Scientist: The target is a response regulator receiver protein from Virgisporangium, possibly a single domain, and the binder is an antibody Fv.

Target sequence: MSRIVTMDGSPELAAELADVLPRQWRMSTDDPRWVDAIVLVRPDRMRVKRTRAEYPDTPILALVDHDAPVAEVVGVLEAGADACVRDGRPDLVGDHLRAYSGNTPRRFSAA

Starting design: VH: DVQLQESGPGLVKPSQSLSLTCSVTGYSITSGYSWSWIRQFPGNKLEWMGYIDYQGIIRFNPSLKSRFSITRDTSKNQFFLKLNSVTTEDTATYYCTRVDGKNMAAFFWGQGTSVTVSS VL: DIQLTQTTSSLSASLGDRVTISCRASQDVNKYLNWYQQKPDGTVKLLIYYSSQLNSGVPSRFTASGSGRDYSLAISNLEQEDIATYFCQQTNPPPATFGGGTKLEIK

Co-folded model of the target and the binder:
Amino acid sequence: MSRIVTMDGSPELAAELADVLPRQWRMSTDDPRWVDAIVLVRPDRMRVKRTRAEYPDTPILALVDHDAPVAEVVGVLEAGADACVRDGRPDLVGDHLRAYSGNTPRRFSAA
Amino acid sequence: DVQLQESGPGLVKPSQSLSLTCSVTGYSITSGYSWSWIRQFPGNKLEWMGYIDYQGIIRFNPSLKSRFSITRDTSKNQFFLKLNSVTTEDTATYYCTRVDGKNMAAFFWGQGTSVTVSS
Amino acid sequence: DIQLTQTTSSLSASLGDRVTISCRASQDVNKYLNWYQQKPDGTVKLLIYYSSQLNSGVPSRFTASGSGRDYSLAISNLEQEDIATYFCQQTNPPPATFGGGTKLEIK
Repeated sequence: MSRIVTMDGSPELAAELADVLPRQWRMSTDDPRWVDAIVLVRPDRMRVKRTRAEYPDTPILALVDHDAPVAEVVGVLEAGADACVRDGRPDLVGDHLRAYSGNTPRRFSAA
Repeated sequence: DVQLQESGPGLVKPSQSLSLTCSVTGYSITSGYSWSWIRQFPGNKLEWMGYIDYQGIIRFNPSLKSRFSITRDTSKNQFFLKLNSVTTEDTATYYCTRVDGKNMAAFFWGQGTSVTVSS
Repeated sequence: DIQLTQTTSSLSASLGDRVTISCRASQDVNKYLNWYQQKPDGTVKLLIYYSSQLNSGVPSRFTASGSGRDYSLAISNLEQEDIATYFCQQTNPPPATFGGGTKLEIK
């Protein structure tokens, strides 16, 4: 069964993430309501809070700039993101998605 | 001028399979949106059955379990419903719809086709 | 699954009236609630999506509001063509579910 991840903004990051998606994950460009994970690109705290309120149980990953201050990282996690990943590491987004899938672990998710 | 039209048999015997076609004009089913089936029982109760989206991703109402399948033929711009092991409780009017991804709202509906399950 | 209750199953009103149809969800659906109109011939149209957003081509005398568990559809200046059954639908969480409908008649 395919799982859907949605991502706002940033065509360049979307292309990078698409290259590393685990095999059962598909990226949607239509912003579907029924999604299995959400990637927020450089969200502020209010964006994260609104998304968590709208999706109480859906994994939310915040992508931040590689040089984002620690206070920004802490802020998005406190606002309700499940993880925060710097934009130089799309492989880590793939790892998080694999962990969220609940499927039998793959080599990458077991690492 | 998007239009959806259901077709298929109006009468099916219990334990057989129900097969319906939705023919779509004015928009390619691979260009966007989710393509869904909704049925309405006698007494007006509506039930969402499932969809196939433009990428081919399928989701079902868990109430239908393994009885329901949905497929498509992109060259004919059609999508299909198959419901196995039907009973009289599957008697309903069946609608196909185009649904947006953000709201999961059905912005376009077919006319509906009546299906009776009877011996 | 989320239950949607339209406590009024049938409503009778006069031309020119304003009527309000209620829909209560068994839990918070966060404004992911749509309204459909089904004419007597079986034709179905989307009126309102996301609690209050008017679909293209729908007359402005249709309005809707709500949040949390409580939603309503209002029809002002009732016309003959408004004879129909009105259904609410929630889409958060899946699976989508519908209310039992409210049949509007003109007396």

Where does the antibody sit?

Colleague: Mainly on the target loop carrying Asp30, Asp31, Arg33, Trp34 and Asp36, with nearby strands and Glu54 on a helix. All structures and outcomes here are computed rather than measured, so experiments might show something different. Antibody residues carry H: or L: and are numbered sequentially along each chain; target residues have no prefix.

Scientist: What does the first step, H:Y54F/L:N30M/L:N92R, do?

Colleague: Computed binding goes down. Originally H:Tyr54 in CDR-H2 hydrogen-bonds to Thr29, L:Asn30 grazes Ala53 and Glu54, and L:Asn92 in CDR-L3 hydrogen-bonds to Arg33. The variant cannot be placed reliably, so repulsion between the new arginine and Arg33 is only a possibility.

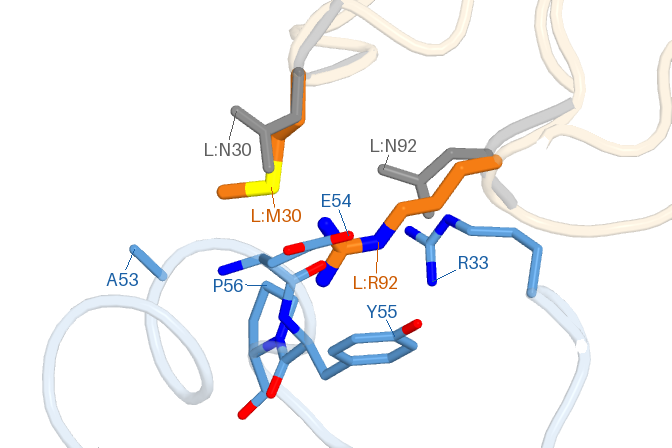
L:N92R and L:N30M are overlaid on the earlier pose near Arg33 and Glu54, with old side chains gray, new ones orange and target residues blue. Only one of the repeated predictions is pictured each time, with dashes for its possible hydrogen bonds; the discussion ignores those that don't recur across predictions.

Scientist: And H:Y51Q/L:Y32Q/L:N92S?

Colleague: It is a poorer predicted binder, with an uncertain pose. H:Tyr51 only brushes Trp34, but L:Tyr32 in CDR-L1 lies against Arg33 and hydrogen-bonds to Glu54. Removing that ring while shortening L:Asn92 may leave Arg33 less supported.

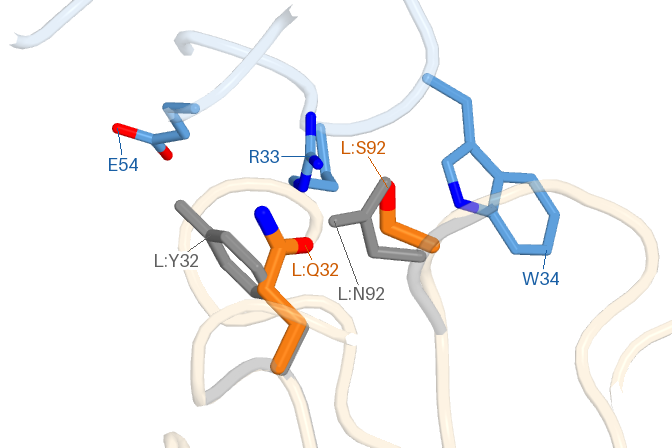
L:N92S and L:Y32Q are overlaid near Arg33, Trp34 and Glu54.

Scientist: How about H:R59W/L:A96I?

Colleague: Predicted affinity is lower. H:Arg59 in CDR-H2 forms a salt bridge with Asp36, which tryptophan cannot replace, while L:Ala96 has no stable contact. The lost charge is a plausible cause, though no dependable pose emerges.

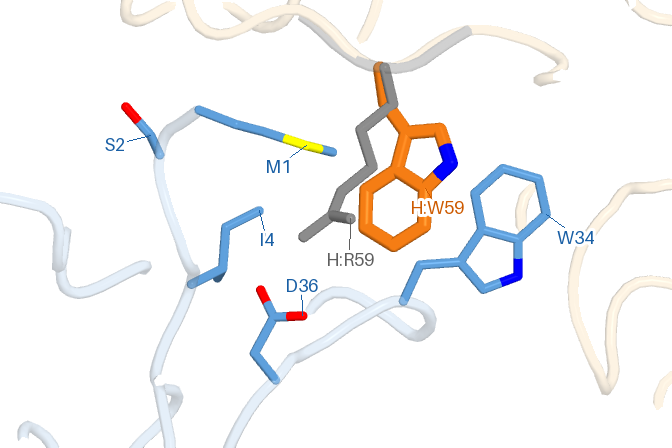
H:R59W is overlaid near Trp34 and Asp36.

Scientist: What happens with H:Y54R/H:I57V/H:K102Q?

Colleague: It is predicted to bind more weakly. The substitutions replace the tyrosine at Thr29 and Asp30, trim an isoleucine resting on Ser2, Ile4 and Arg26, and remove the CDR-H3 charge paired with Asp31. Any could matter, and the new geometry is unclear.

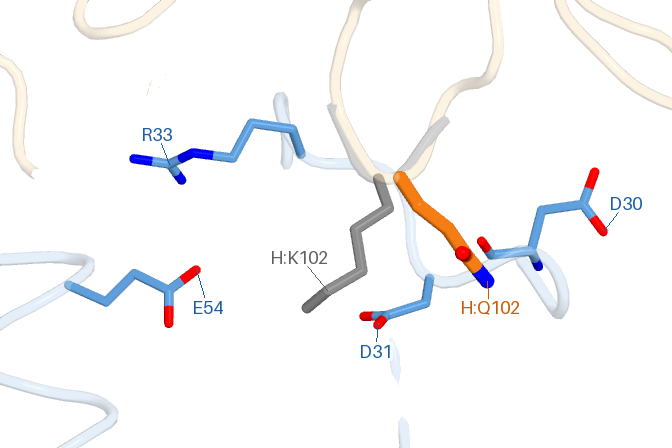
H:K102Q is overlaid near Asp31 and Glu54.

Scientist: And H:Y54F/L:N92D?

Colleague: The pair is predicted to be damaging. Phenylalanine lacks the hydroxyl for bonding to Thr29, and aspartate replaces the amide beside Arg33. An acid might seem to suit arginine, but without a trustworthy pose the result stays unexplained.

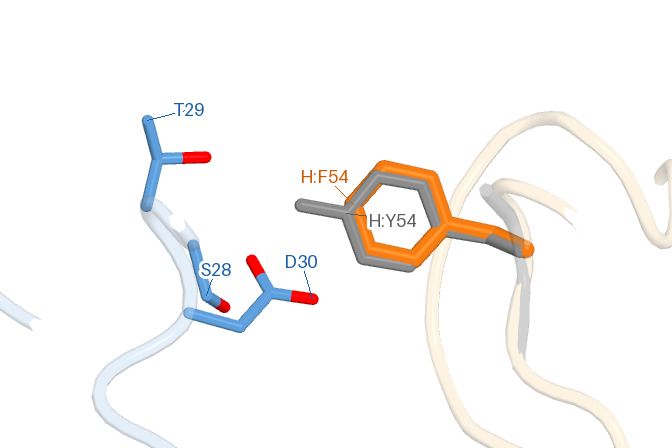
H:Y54F is overlaid near Thr29 and Asp30.

Scientist: What does L:Y32R/L:P95M do?

Colleague: Computed binding goes down, and the placement is uncertain. L:Pro95 only skims Trp34, whereas L:Tyr32 engages both Arg33 and Glu54. Arginine could pair with Glu54, but it gives up the ring and may repel Arg33.

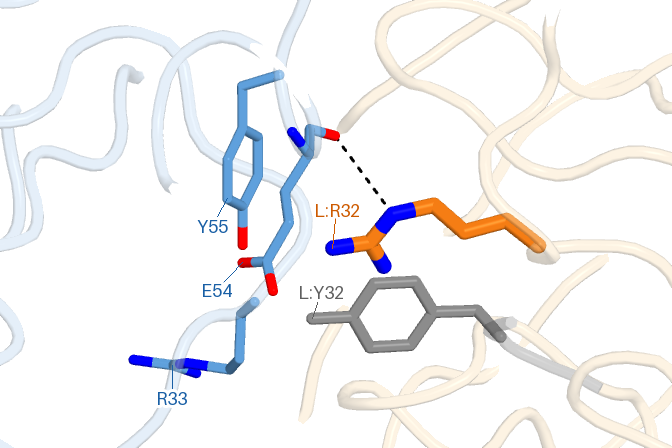
L:Y32R is shown with Arg33, Glu54 and Tyr55.

Scientist: How does L:P94E fare?

Colleague: It is a poorer predicted binder. L:Pro94 in CDR-L3 rests against Trp34, and the glutamate's contacts cannot be assigned. In this sequence context, proline's rigidity may help hold the loop.

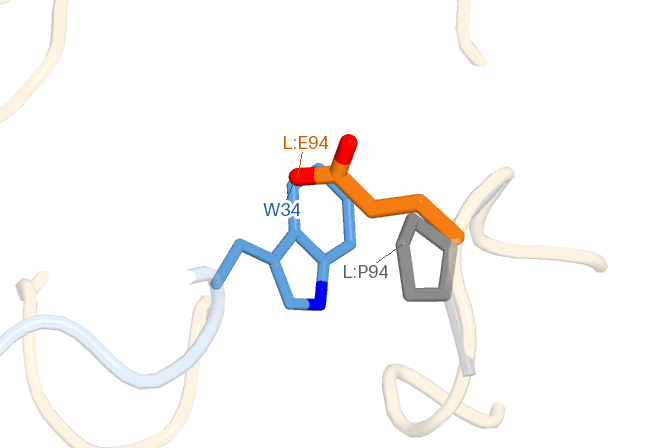
L:P94E is overlaid beside Trp34.

Scientist: And H:G101V/L:Y32R/L:P94Y?

Colleague: Predicted affinity is lower, so the starting sequence remains the working design. H:Gly101 in CDR-H3 shares a backbone hydrogen bond with Arg33, L:Tyr32 flanks that arginine, and L:Pro94 meets Trp34. With all three changed and no reliable pose, their effects are inseparable.

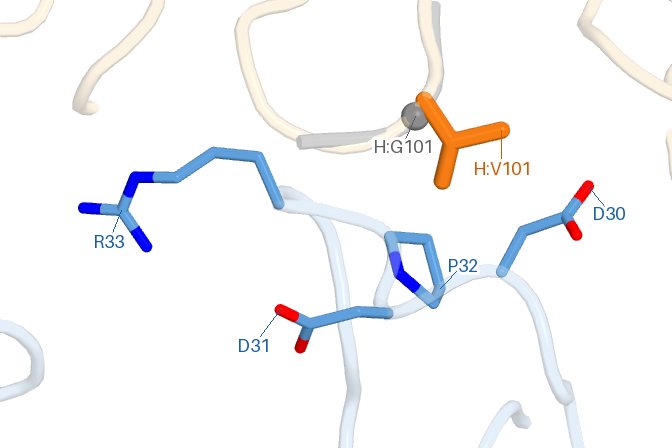
H:G101V is overlaid near Asp30, Pro32 and Arg33.

Scientist: What about H:F107D/L:P93K?

Colleague: Computed binding goes up, and this becomes the working design. Neither original residue contacts the target steadily, nor does H:Asp107, but L:Lys93 in CDR-L3 forms a salt bridge with Asp57. H:Tyr54 gains a hydrogen bond to Asp30 and L:Asn92 a backbone bond to Arg33, while H:Met104 leaves Arg33. The new charge pair probably helps, though it is not tested alone.

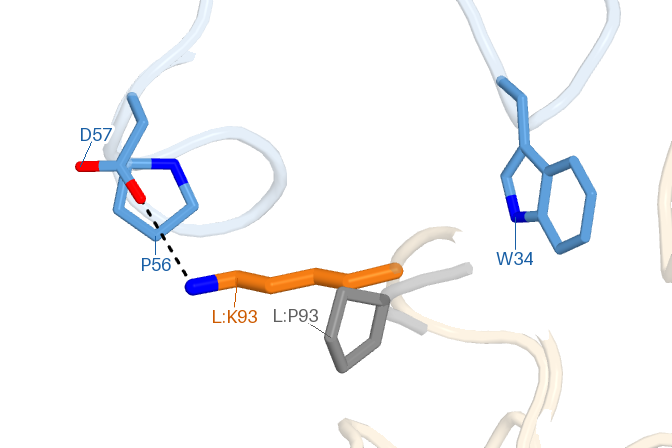
L:P93K is shown with Trp34, Pro56 and Asp57.

Scientist: And H:Y54K/L:A96Y?

Colleague: It is predicted to bind far more weakly, with no clear pose. H:Tyr54 bonds to Asp30 in the working design, where L:Ala96 now sits against Trp34. A bulky tyrosine might crowd that tryptophan, although the lysine could also contribute.

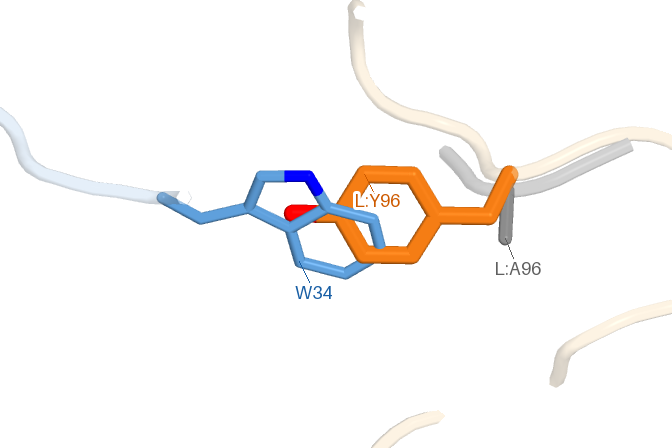
L:A96Y is overlaid beside Trp34.

Scientist: What does L:N92W do?

Colleague: It is predicted to be tolerated, with binding about unchanged, and is not kept. Tryptophan retains the backbone bond to Arg33 but trades the side-chain hydrogen bond for packing against Arg33, Glu54 and Pro56. H:Met104 also regains Arg33. Gains and losses seem to cancel.

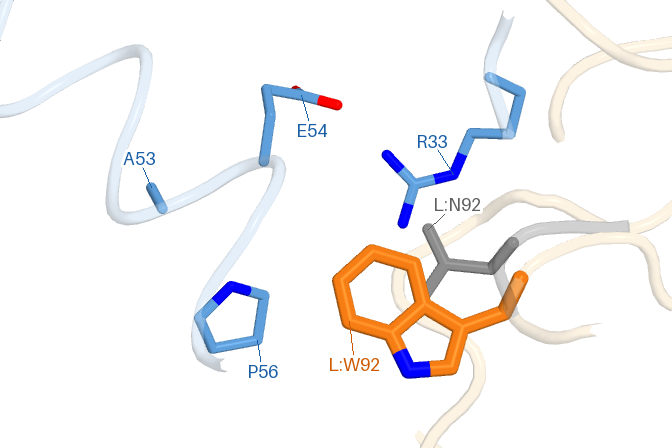
L:N92W is shown with Arg33, Glu54 and Pro56.

Scientist: How about H:G101K/L:Y32A?

Colleague: Computed binding goes down. H:Lys101 keeps the backbone bond to Arg33 and adds contact with Asp30. L:Ala32, however, hardly reaches Arg33 and loses the Glu54 hydrogen bond, while L:Asn92 loses its backbone bond to Arg33. The missing tyrosine seems the likelier cause.

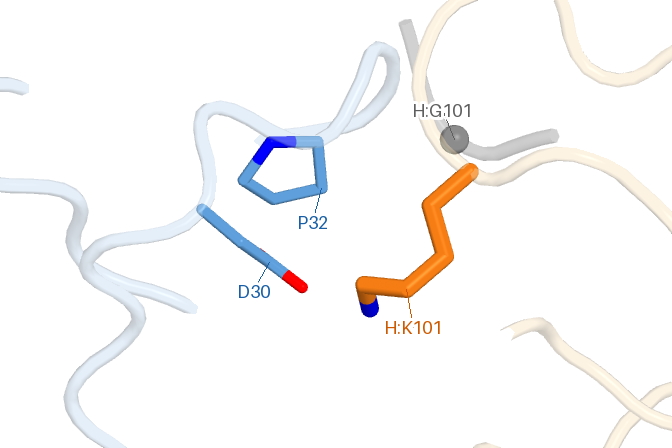
H:G101K is shown with Asp30 and Pro32.

Scientist: And H:S34Y/H:Y54F/H:I58E?

Colleague: This is a better predicted binder, and all three substitutions join the working design. H:Tyr34 in CDR-H1 grazes Pro32, where serine had no stable contact. H:Phe54 gives up the Asp30 contacts, and H:Glu58 brushes Met1 and Ser2 as isoleucine did. These contacts do not explain the gain.

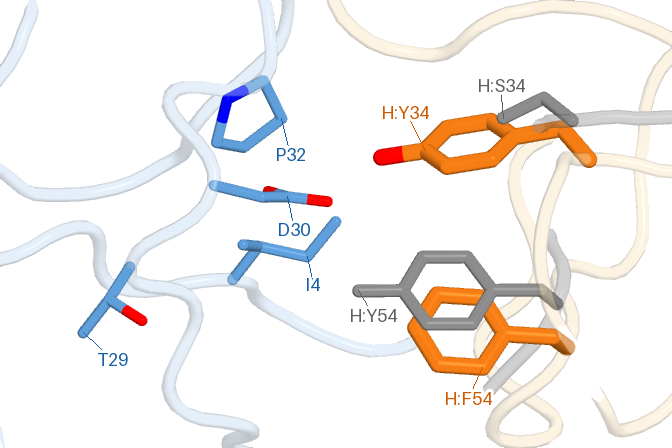
H:Y54F and H:S34Y are shown with Thr29, Asp30 and Pro32.

Scientist: What happens with H:Y34A/H:F54Y/H:M104L?

Colleague: Predicted affinity is lower. Yet H:Tyr54 recovers its Asp30 bond, H:Leu104 meets Trp34 as methionine did, and H:Arg59 gains a bond to the Trp34 backbone. H:Ala34 loses only a light touch on Pro32. Together with the previous step, this hints that a ring at H:34 is useful, without isolating it.

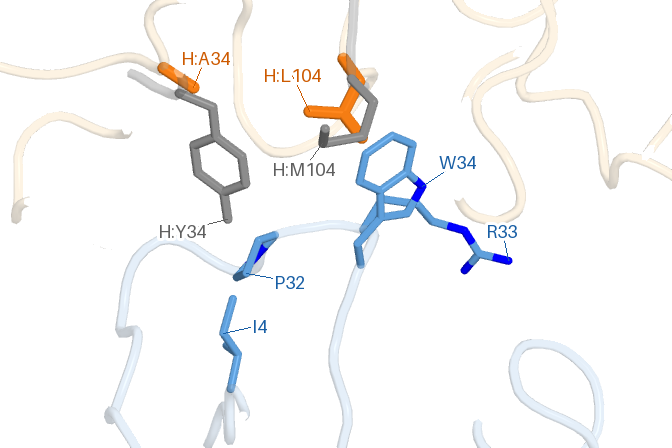
H:M104L and H:Y34A are shown with Pro32, Arg33 and Trp34.

Scientist: And H:I57L/H:R59L/L:N92F?

Colleague: The set is predicted to be damaging, and the pose shifts. H:Leu57 still covers Ile4 and Arg26, and L:Phe92 behaves like the tolerated tryptophan. H:Leu59 keeps Trp34 but loses Met1 and the Asp36 salt bridge, making it the leading suspect.

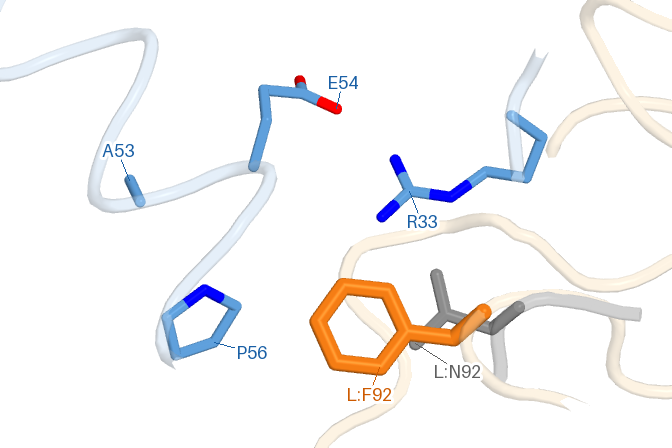
L:N92F is shown with Arg33, Glu54 and Pro56.

Scientist: What does H:Y51R do?

Colleague: Computed binding goes down sharply. H:Tyr51 in CDR-H2 lies against Trp34 in the working design, and the variant has no convincing placement. A flexible, charged side chain probably substitutes poorly for that aromatic packing.

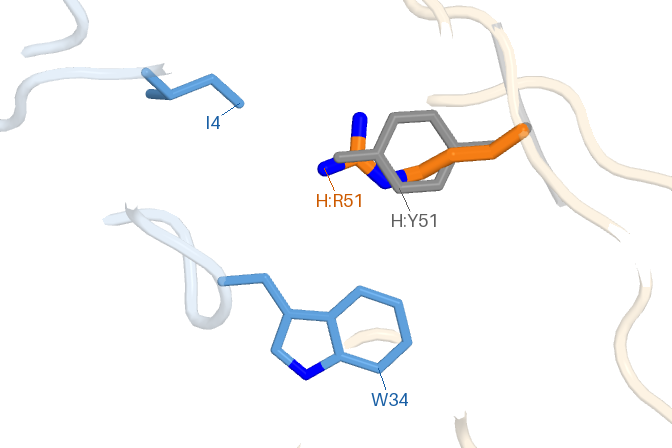
H:Y51R is overlaid near Ile4 and Trp34.

Scientist: And L:P94E on the current working design?

Colleague: Here it is predicted to be advantageous, and it is kept. Glutamate rests against Trp34 as proline did. H:Gln55 and H:Ile57 gain contact with Ser28, while H:Arg59 trades Trp34 packing for a bond to the Ser2 backbone. The same substitution lowers computed binding in the starting sequence, so its effect depends on the intervening changes. Perhaps neighbouring L:Lys93 now anchors the loop.

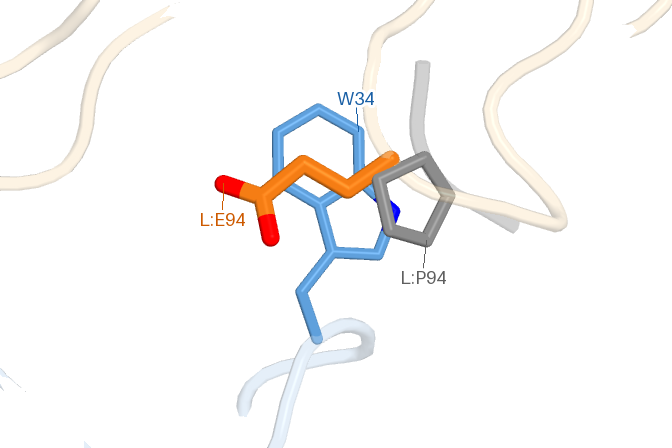
L:P94E is shown beside Trp34.

Scientist: Which design is best overall?

Colleague: The one carrying H:S34Y/H:Y54F/H:I58E/H:F107D/L:P93K/L:P94E, a far better predicted binder than the start.

Its sequence: VH: DVQLQESGPGLVKPSQSLSLTCSVTGYSITSGYYWSWIRQFPGNKLEWMGYIDFQGIERFNPSLKSRFSITRDTSKNQFFLKLNSVTTEDTATYYCTRVDGKNMAADFWGQGTSVTVSS VL: DIQLTQTTSSLSASLGDRVTISCRASQDVNKYLNWYQQKPDGTVKLLIYYSSQLNSGVPSRFTASGSGRDYSLAISNLEQEDIATYFCQQTNKEPATFGGGTKLEIK

Its confidently modelled interface includes contacts not evident when the substitutions first appear: H:Tyr34 hydrogen-bonds to Asp30, H:Phe54 leans on that residue, and H:Glu58 pairs backbones with Ser2.

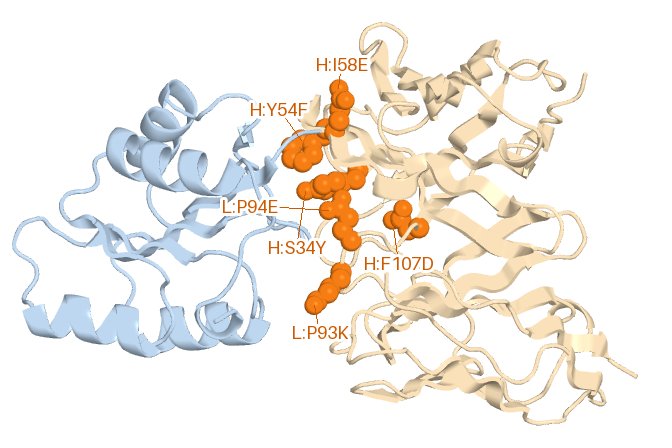
The whole final complex shows the target in pale blue and the binder in pale orange, with changed side chains as orange spheres.

Scientist: So what does this target want from a binder?

Colleague: The predictions favor close packing around Arg33 and Trp34, bordered by positive charges facing the target's acids. H:Arg59 pairs with Asp36, H:Lys102 with Asp31 and Glu54, and L:Lys93 with Asp57. Trp34 suits aromatic and nonpolar neighbours: H:Trp48, H:Tyr51, H:Met104 and a small L:Ala96. Arg33 is held by the L:Tyr32 ring, the H:Gly101 backbone and L:Asn92, where tryptophan also fits. H:Gln55 supplies hydrogen bonds and H:Ile57 nonpolar packing around Arg26 to Thr29, while rings at H:34 and H:54 meet Asp30.

The predictions disfavor arginine at H:51 and variants that remove the charge at H:59 or H:102, lose the L:32 ring or enlarge L:96, although those four lessons come from combined substitutions. They favor glutamate at L:94 only in the later background, so a rejected substitution can deserve another look once its surroundings change.